# Side-chain changes in a minibinder against a Cupriavidus DUF4440 protein

The starting design is an 89-residue helical minibinder that sits against the strands and loops of a DUF4440 domain-containing protein from Cupriavidus. Every structure and binding effect described here is computed, not measured.

Target sequence: MTALLSRTRRTLLTALVVATSPALQAQTVEAPQQLAAANERLRAAMLAPDAAQLDALLHEHLTYGHSSAKVDTKGSLVKALLTGTSKFTRLDFSDQKIDVVGQVATIRYTFDADTHPAGKPPTAVHLQVLSVWLHQPSGWQLFARQAVTQPR

Starting design: QPPEPVSFEEFQGRAAEMVEANIEEPLAEGNDAQFAYLKDPEERKAAREQQQELRRATVRQQAAEIYEENKDGEGRDELEAILEAFFNA

The predicted pose of the binder on its target:
């Protein structure tokens, strides 16, 4: 009677090797997923303004270009969100396209929102956005953003 | 009844006031970093002025489009809300 070696021993060793590899793959495989998560945290922090999240997500040298060609800095953008002079009651990001080259990434996406700035009636905006992200020791930060108005 | 619709010239004036009210604060807070590659202070000043002229022209053009698309269906408050959203989006 021939004794056959079970595949179980090699499968267990293979599973152990896979379990030790995720940390190394996380830095290279997860960059697009990290950027999608960072962009979602930005969306949430713009919709429900959170100073700690905005501080973590925004690069100190941010240029934040609006469809009007108004350019905010990190400081003036955060001030507008926290004071409600820029306020969203609905904010949706969709159709995200993420490209990563080393420590730099772009995210292009559709920005669809209802706005209700303090003391003004509500209205809606529909934008196409280009955003540029830099990989920092603390994570990905928004370095530049520019929007253009899209027809509905 | 709400007031009659804003004239084109009045709406353009409001858009221009909005641009001028918002020009100085964002640029004064160290926005010079985006022009730091221009080592000559006079070139940096000219670049900032050109950016302001672009902003004025952009807002004028888009305010005209907003007015034309909405003047028949929207009152003063609605037109101003659309302009505000465009400016801050």

Helix 4 supplies most of the interface. Its Asp77, Ala81 and Glu84 lie along the target's Pro117 to Thr123 stretch, while the backbone from Phe86 to the terminal Ala89 hydrogen-bonds to target His66, Ser67, Ser68 and Arg145. From helix 3, Arg55 and Thr58 meet the target's Ser68 to Lys70 segment, and Glu25 in helix 1 forms a salt bridge with target Lys79. Each mutant is built on, and compared with, the best design so far: the template.

## 1. p.Gln51Arg/p.Ile82Val/p.Ala89Ser

Together these changes leave the design level with the template in silico. Binder positions 51 and 82 still only graze target Val71 and Thr123, respectively. Ser89 keeps the backbone hydrogen bonds to target His66 and Arg145 and rests on Val125, though no longer on Leu127. A small polar terminus seems tolerable, but nothing is carried forward.

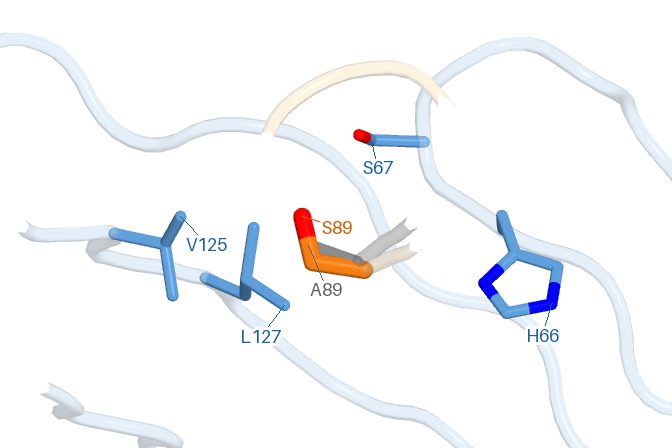
The p.Ala89Ser change, with the old side chain gray, the new one orange, and target His66, Ser67, Val125 and Leu127 blue. These views use one predicted model apiece and draw its polar contacts as dashes; some don't hold up in repeat predictions, and the text doesn't count them.

## 2. p.Ala89Ile

Isoleucine at the terminus brings a large predicted loss. Alanine fits against target Val125 and Leu127 while its backbone engages His66 and Arg145, but the mutant cannot be placed reliably. Although the surface is hydrophobic, a bulky, branched side chain probably cannot fit without displacing that backbone.

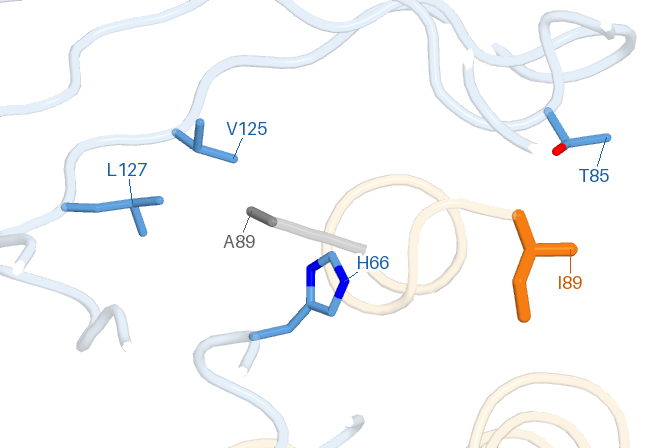
The p.Ala89Ile mutant laid onto the template's pose, beside target His66, Thr85, Val125 and Leu127.

## 3. p.Gln62Met

This helix 3 mutant underperforms in silico. Binder Gln62 has no persistent partner on the target in the template, yet with methionine the binding mode becomes uncertain. The contacts do not explain the loss.

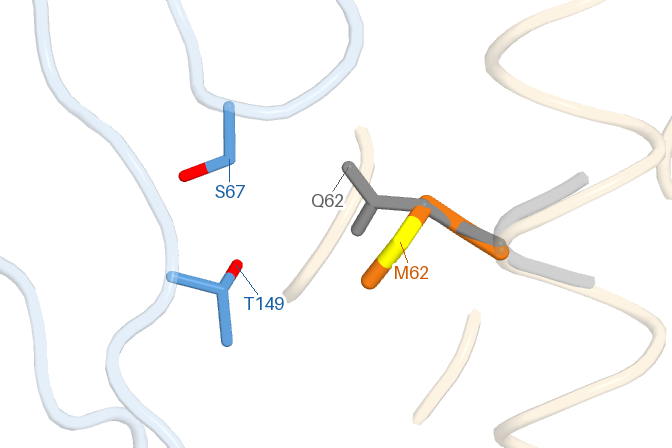
The p.Gln62Met change, with target Ser67 and Thr149.

## 4. p.Phe87Met

Methionine here gives a large predicted gain, and the mutant becomes the template. Phe87, near the end of helix 4, lies against target Ser68 and Lys70; Met87 keeps only the backbone hydrogen bond to Ser68. Elsewhere, binder Gln34 settles onto target Val71.

Other shifts look unfavorable: binder Arg55, Phe86 and Ala89 lose hydrogen bonds to target Ala69, Ser67 and His66, respectively, and Arg55 nears the like charge of target Lys70. A flexible chain may let the binder seat more comfortably than a rigid ring does, but the contacts alone do not account for the gain.

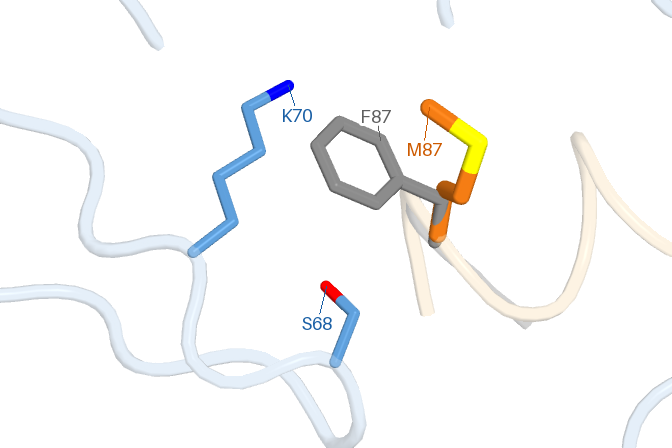
The p.Phe87Met change beside target Ser68 and Lys70.

## 5. p.Leu54Ala

Trimming this helix 3 leucine produces a predicted loss. Leu54 rests on target Ala69, which alanine hardly reaches. Binder Gln51 picks up packing against target Val71, but apparently not enough to replace the leucine's nonpolar contact.

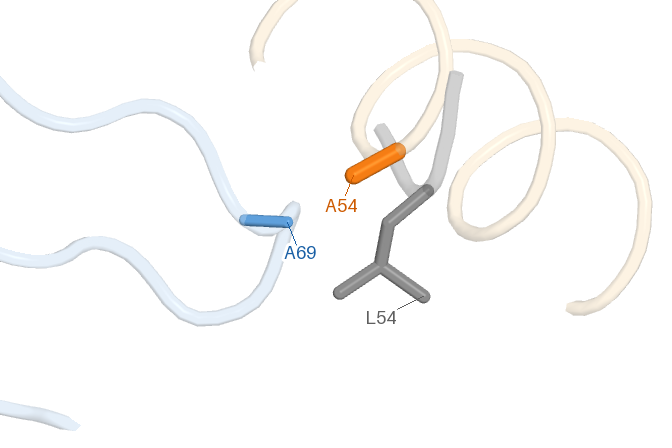
The p.Leu54Ala change opposite target Ala69.

## 6. p.Glu84Arg

With this charge reversed, the design underperforms badly in silico. Glu84 in helix 4 lies against target Pro117 and Lys120, whereas the arginine mutant has no dependable placement. Repulsion from Lys120 is a likely cause, perhaps compounded by the extra length.

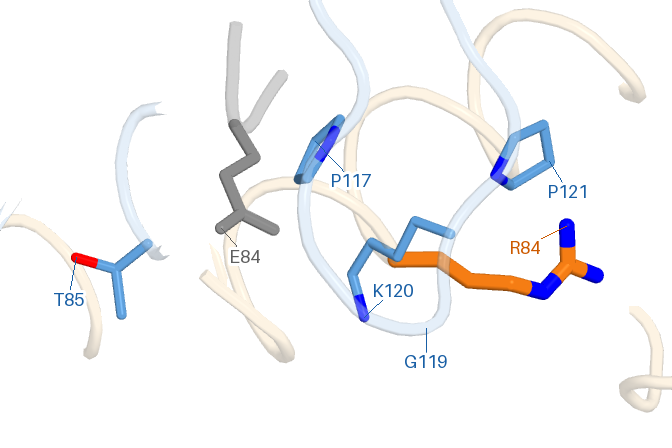
The p.Glu84Arg mutant overlaid on the template's pose, near target Pro117, Lys120 and Pro121.

## 7. p.Glu25Val

A predicted loss follows this helix 1 change. In the current template, Glu25 no longer holds its starting salt bridge, and valine finds no lasting partner either. The binder's tail regains contacts with target His66, Ser67 and Ser68 but comes off Leu127. These shifts give no clear explanation; valine's poor helix propensity may contribute.

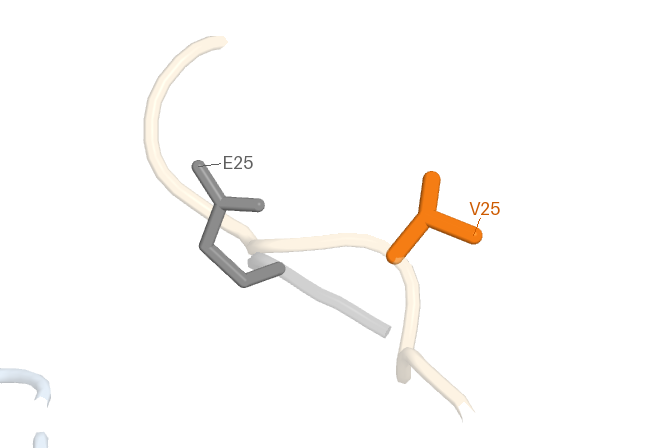
The p.Glu25Val change, with the old binder laid onto the new pose and no target residue near enough to draw.

## 8. p.Ala33Leu/p.Glu78Tyr/p.Ile82Leu

The combination underperforms the template in silico. In helix 2, Leu33 loses alanine's faint contact with target His61. In helix 4, Tyr78 sits on target Pro121 as glutamate did, and Leu82 meets target Thr123 more fully. That added packing does not rescue the design, and no single change can be blamed.

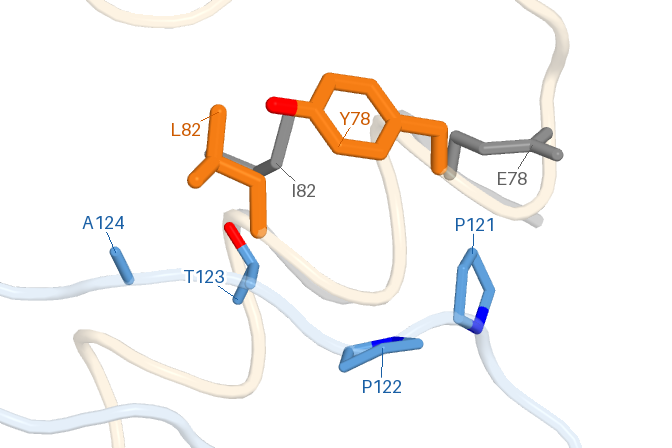
The p.Glu78Tyr/p.Ile82Leu changes along target Pro121, Pro122, Thr123 and Ala124.

## 9. p.Pro26Ser

The serine mutant outperforms the template by a wide margin in silico and is carried forward, along with Met87. Pro26 has no stable target contact, and Ser26 only brushes target Lys70. Binder Phe86 now reaches target Thr149, however, and binder Arg55 is no longer close to the charge of Lys70. Removing a proline may relax helix 1 and improve the fit indirectly.

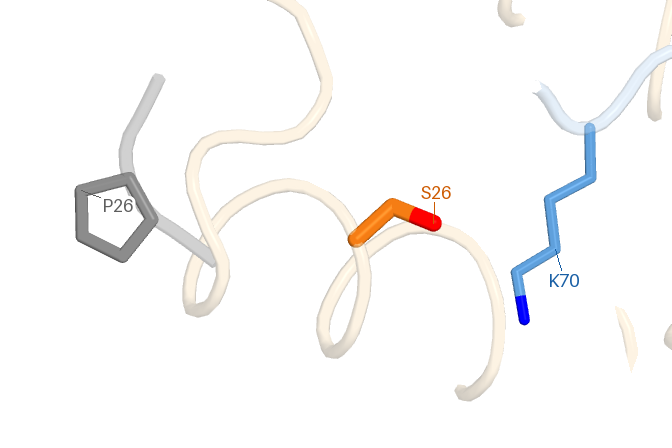
The p.Pro26Ser change near target Lys70, with the old binder laid onto the new pose.

## 10. p.Phe86Leu

Leucine makes no appreciable predicted difference, so the template stands. The phenylalanine covers target Ser67, Ser68 and Thr149; leucine instead lies on Val125 and Thr149 and bonds to Ser67 through its backbone. Binder Gln62 also hydrogen-bonds to target Ser67, and Met87 settles on target Ser68. The exchanges seem to balance.

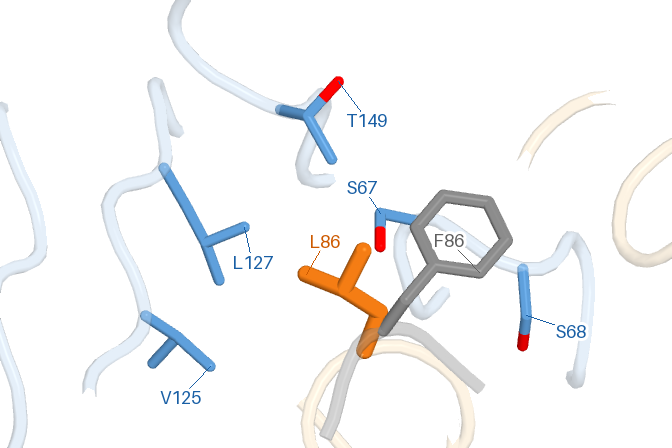
The p.Phe86Leu change among target Ser67, Ser68, Val125, Leu127 and Thr149.

## 11. p.Gln34Asn/p.Glu78Leu/p.Ala85Lys

These changes incur a large predicted loss, with no trustworthy arrangement of the complex. In the template, Gln34 rests on target Val71 and Glu78 on target Pro121, while Ala85 skims target Thr115, Thr123 and Val125. Lysine could crowd that last site, but the shorter amide or the missing acid could matter just as much.

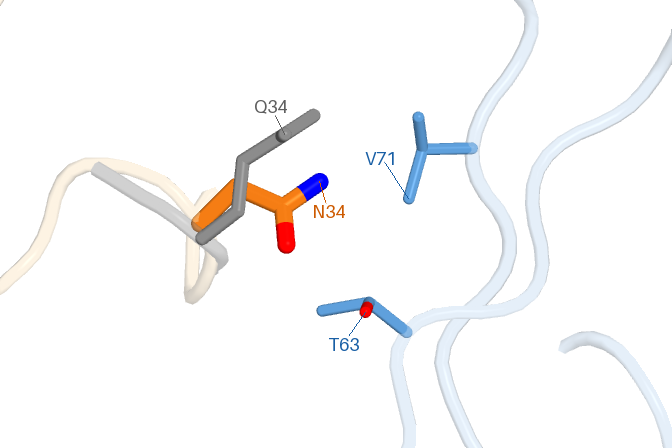
The p.Gln34Asn change laid onto the template's pose, with target Thr63 and Val71.

## 12. p.Leu54Met/p.Glu80Tyr/p.Ala89Asn

In silico, this mutant underperforms severely and finds no convincing position on the target. It alters the binder residues facing target Ala69, Lys120 and the Val125/Leu127 patch, respectively. Crowding by Asn89 would agree with the isoleucine result, although its effect is not isolated here.

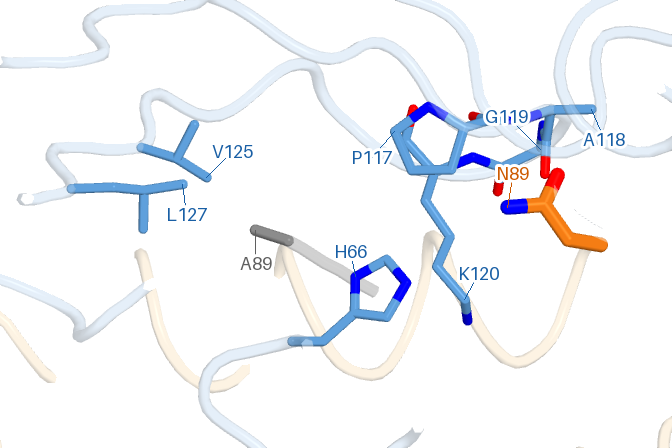
The p.Ala89Asn change overlaid on the template's pose, with target residues including His66, Val125 and Leu127.

## 13. p.Glu80Gln

Swapping this acid for its amide causes a large predicted loss. Glu80 in helix 4 makes only glancing contact with target Lys120, yet the glutamine mutant cannot be positioned with confidence. Since the side chains are similar in size, the charge probably matters more than the light contact suggests.

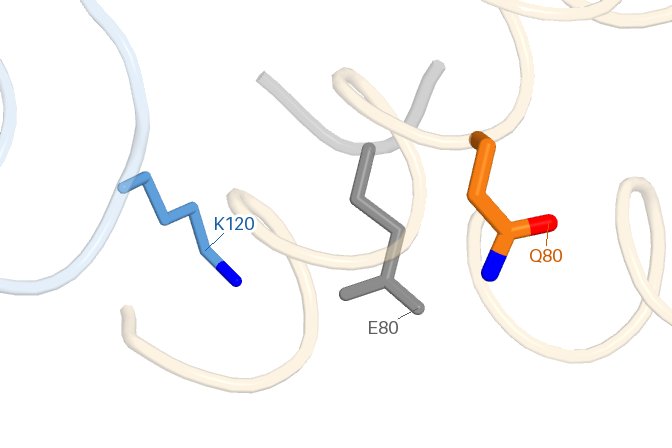
The p.Glu80Gln mutant laid onto the template's pose beside target Lys120.

## 14. p.Gln51Glu

The opposite swap, in helix 3, also underperforms heavily in silico. Gln51 hydrogen-bonds to the backbone of target Ala69, which Glu51 scarcely meets. Binder Phe86 leaves target Thr149, and new contacts with target Ser67, Ser68 and Lys70 do not compensate. Plausibly the site wants a hydrogen-bond donor, which a carboxylate lacks.

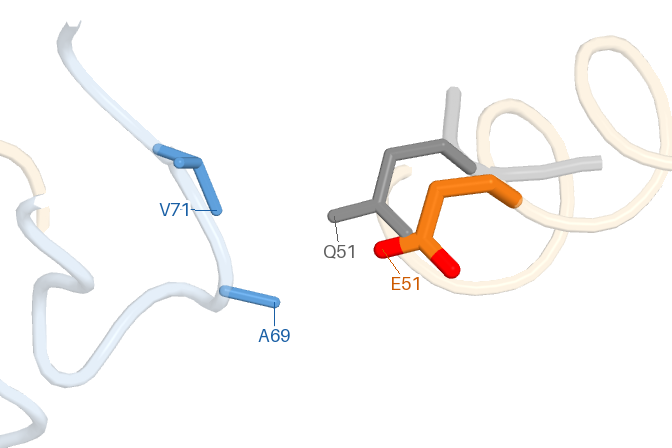
The p.Gln51Glu change next to target Ala69 and Val71.

## 15. p.Ala81Asn

Asparagine at this helix 4 position yields a predicted loss. Ala81 nestles against target Lys120 and Pro121, while Asn81 touches them only lightly. Binder Asp77 and Glu78 lift off Pro121, and Phe86 off target Ser67, as binder Ile82 and Ala85 move onto target Thr123. The larger side chain appears to disturb how the helix lies.

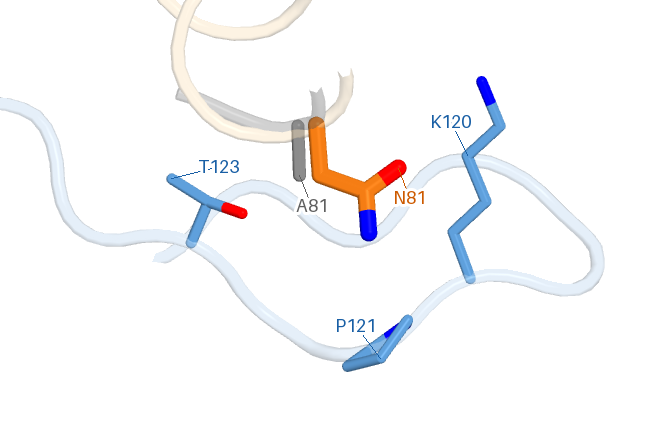
The p.Ala81Asn change facing target Lys120, Pro121 and Thr123.

## 16. p.Asn22Glu

This helix 1 mutant underperforms in silico. Asn22 hardly reaches target Lys70, whereas Glu22 forms a salt bridge with it, so the contacts do not explain the result. The ion pair may not repay the cost of stripping water from its charges.

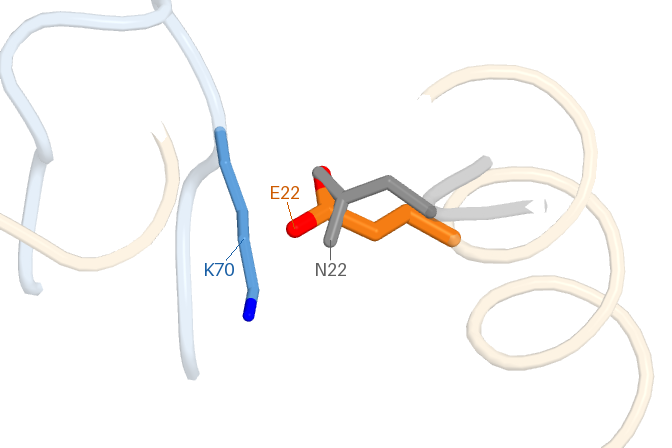
The p.Asn22Glu change with target Lys70.

## 17. p.Gln51His/p.Ile82Lys/p.Ala85Ser

The result is a predicted gain, and all three changes enter the template. His51 preserves the hydrogen bond to the backbone of target Ala69, and Lys82, like isoleucine, only grazes target Thr123. Ser85 turns a faint contact with target Thr115 into packing and a hydrogen bond. Binder Met87 also gains packing on target Ser68, and Ala89 recovers its backbone bond to target His66. The serine hydroxyl is an attractive explanation, but it is never tested alone.

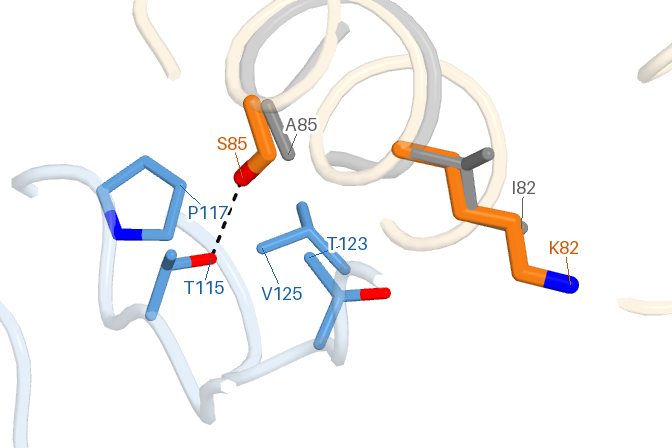
The p.Ile82Lys/p.Ala85Ser changes, with target Thr115, Pro117, Thr123 and Val125.

## 18. p.Leu54Ile

Isoleucine roughly matches the template in silico and is not kept. It touches target Ala69 more lightly than leucine does. Alanine also loosened this contact, but with a predicted loss, so nonpolar bulk at binder position 54 may count for more than the exact fit.

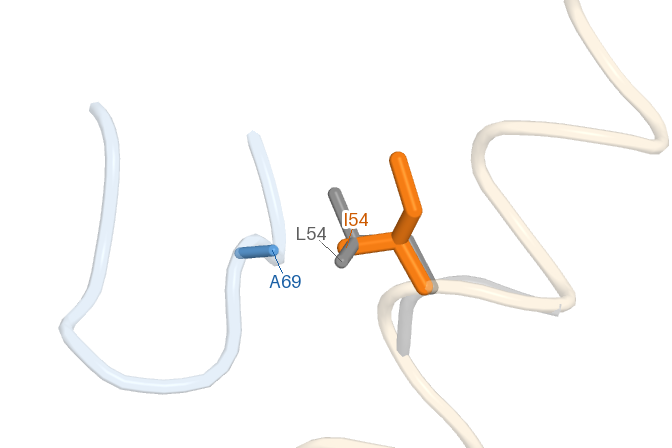
The p.Leu54Ile change beside target Ala69.

## The best design and what the target favors

The best design overall is mutant 17, which carries p.Pro26Ser/p.Gln51His/p.Ile82Lys/p.Ala85Ser/p.Phe87Met. It far outperforms the start in silico, and its interface is predicted with confidence.

Final design: QPPEPVSFEEFQGRAAEMVEANIEESLAEGNDAQFAYLKDPEERKAAREQHQELRRATVRQQAAEIYEENKDGEGRDELEAKLESFMNA

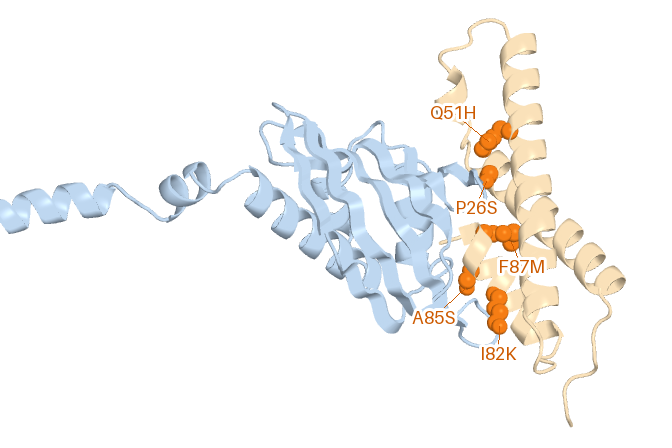
The whole final complex, with the target pale blue, the binder pale orange and side chains that differ from the start as orange spheres.

The predictions favor an interface carried by helix 4 and the terminus. Near target Lys120, they prefer acids at binder positions 80 and 84, with a compact alanine at 81. Binder position 85 suits a small residue, and serine there can bond to target Thr115. Phenylalanine and leucine serve equally at 86, while methionine is much preferred to phenylalanine at 87. The backbone of binder residues 87 to 89 engages target Ser68, His66 and Arg145, and the last side chain is best kept small.

Helix 3 supports this at target Ala69, where the predictions favor a hydrogen-bond donor at binder position 51 and a sizeable aliphatic residue at 54. In the final model, binder Asn31 and Gln34 extend the interface around target Val71. Positions with little direct contact matter too: serine is favored over proline at 26, and binder Asn22, Glu25 and Gln62 over the replacements tried.

The changes to avoid, on these predictions, are removing the negative charge facing target Lys120, adding bulk at binder positions 81 or 89, placing an acid at 51, and cutting 54 back to alanine.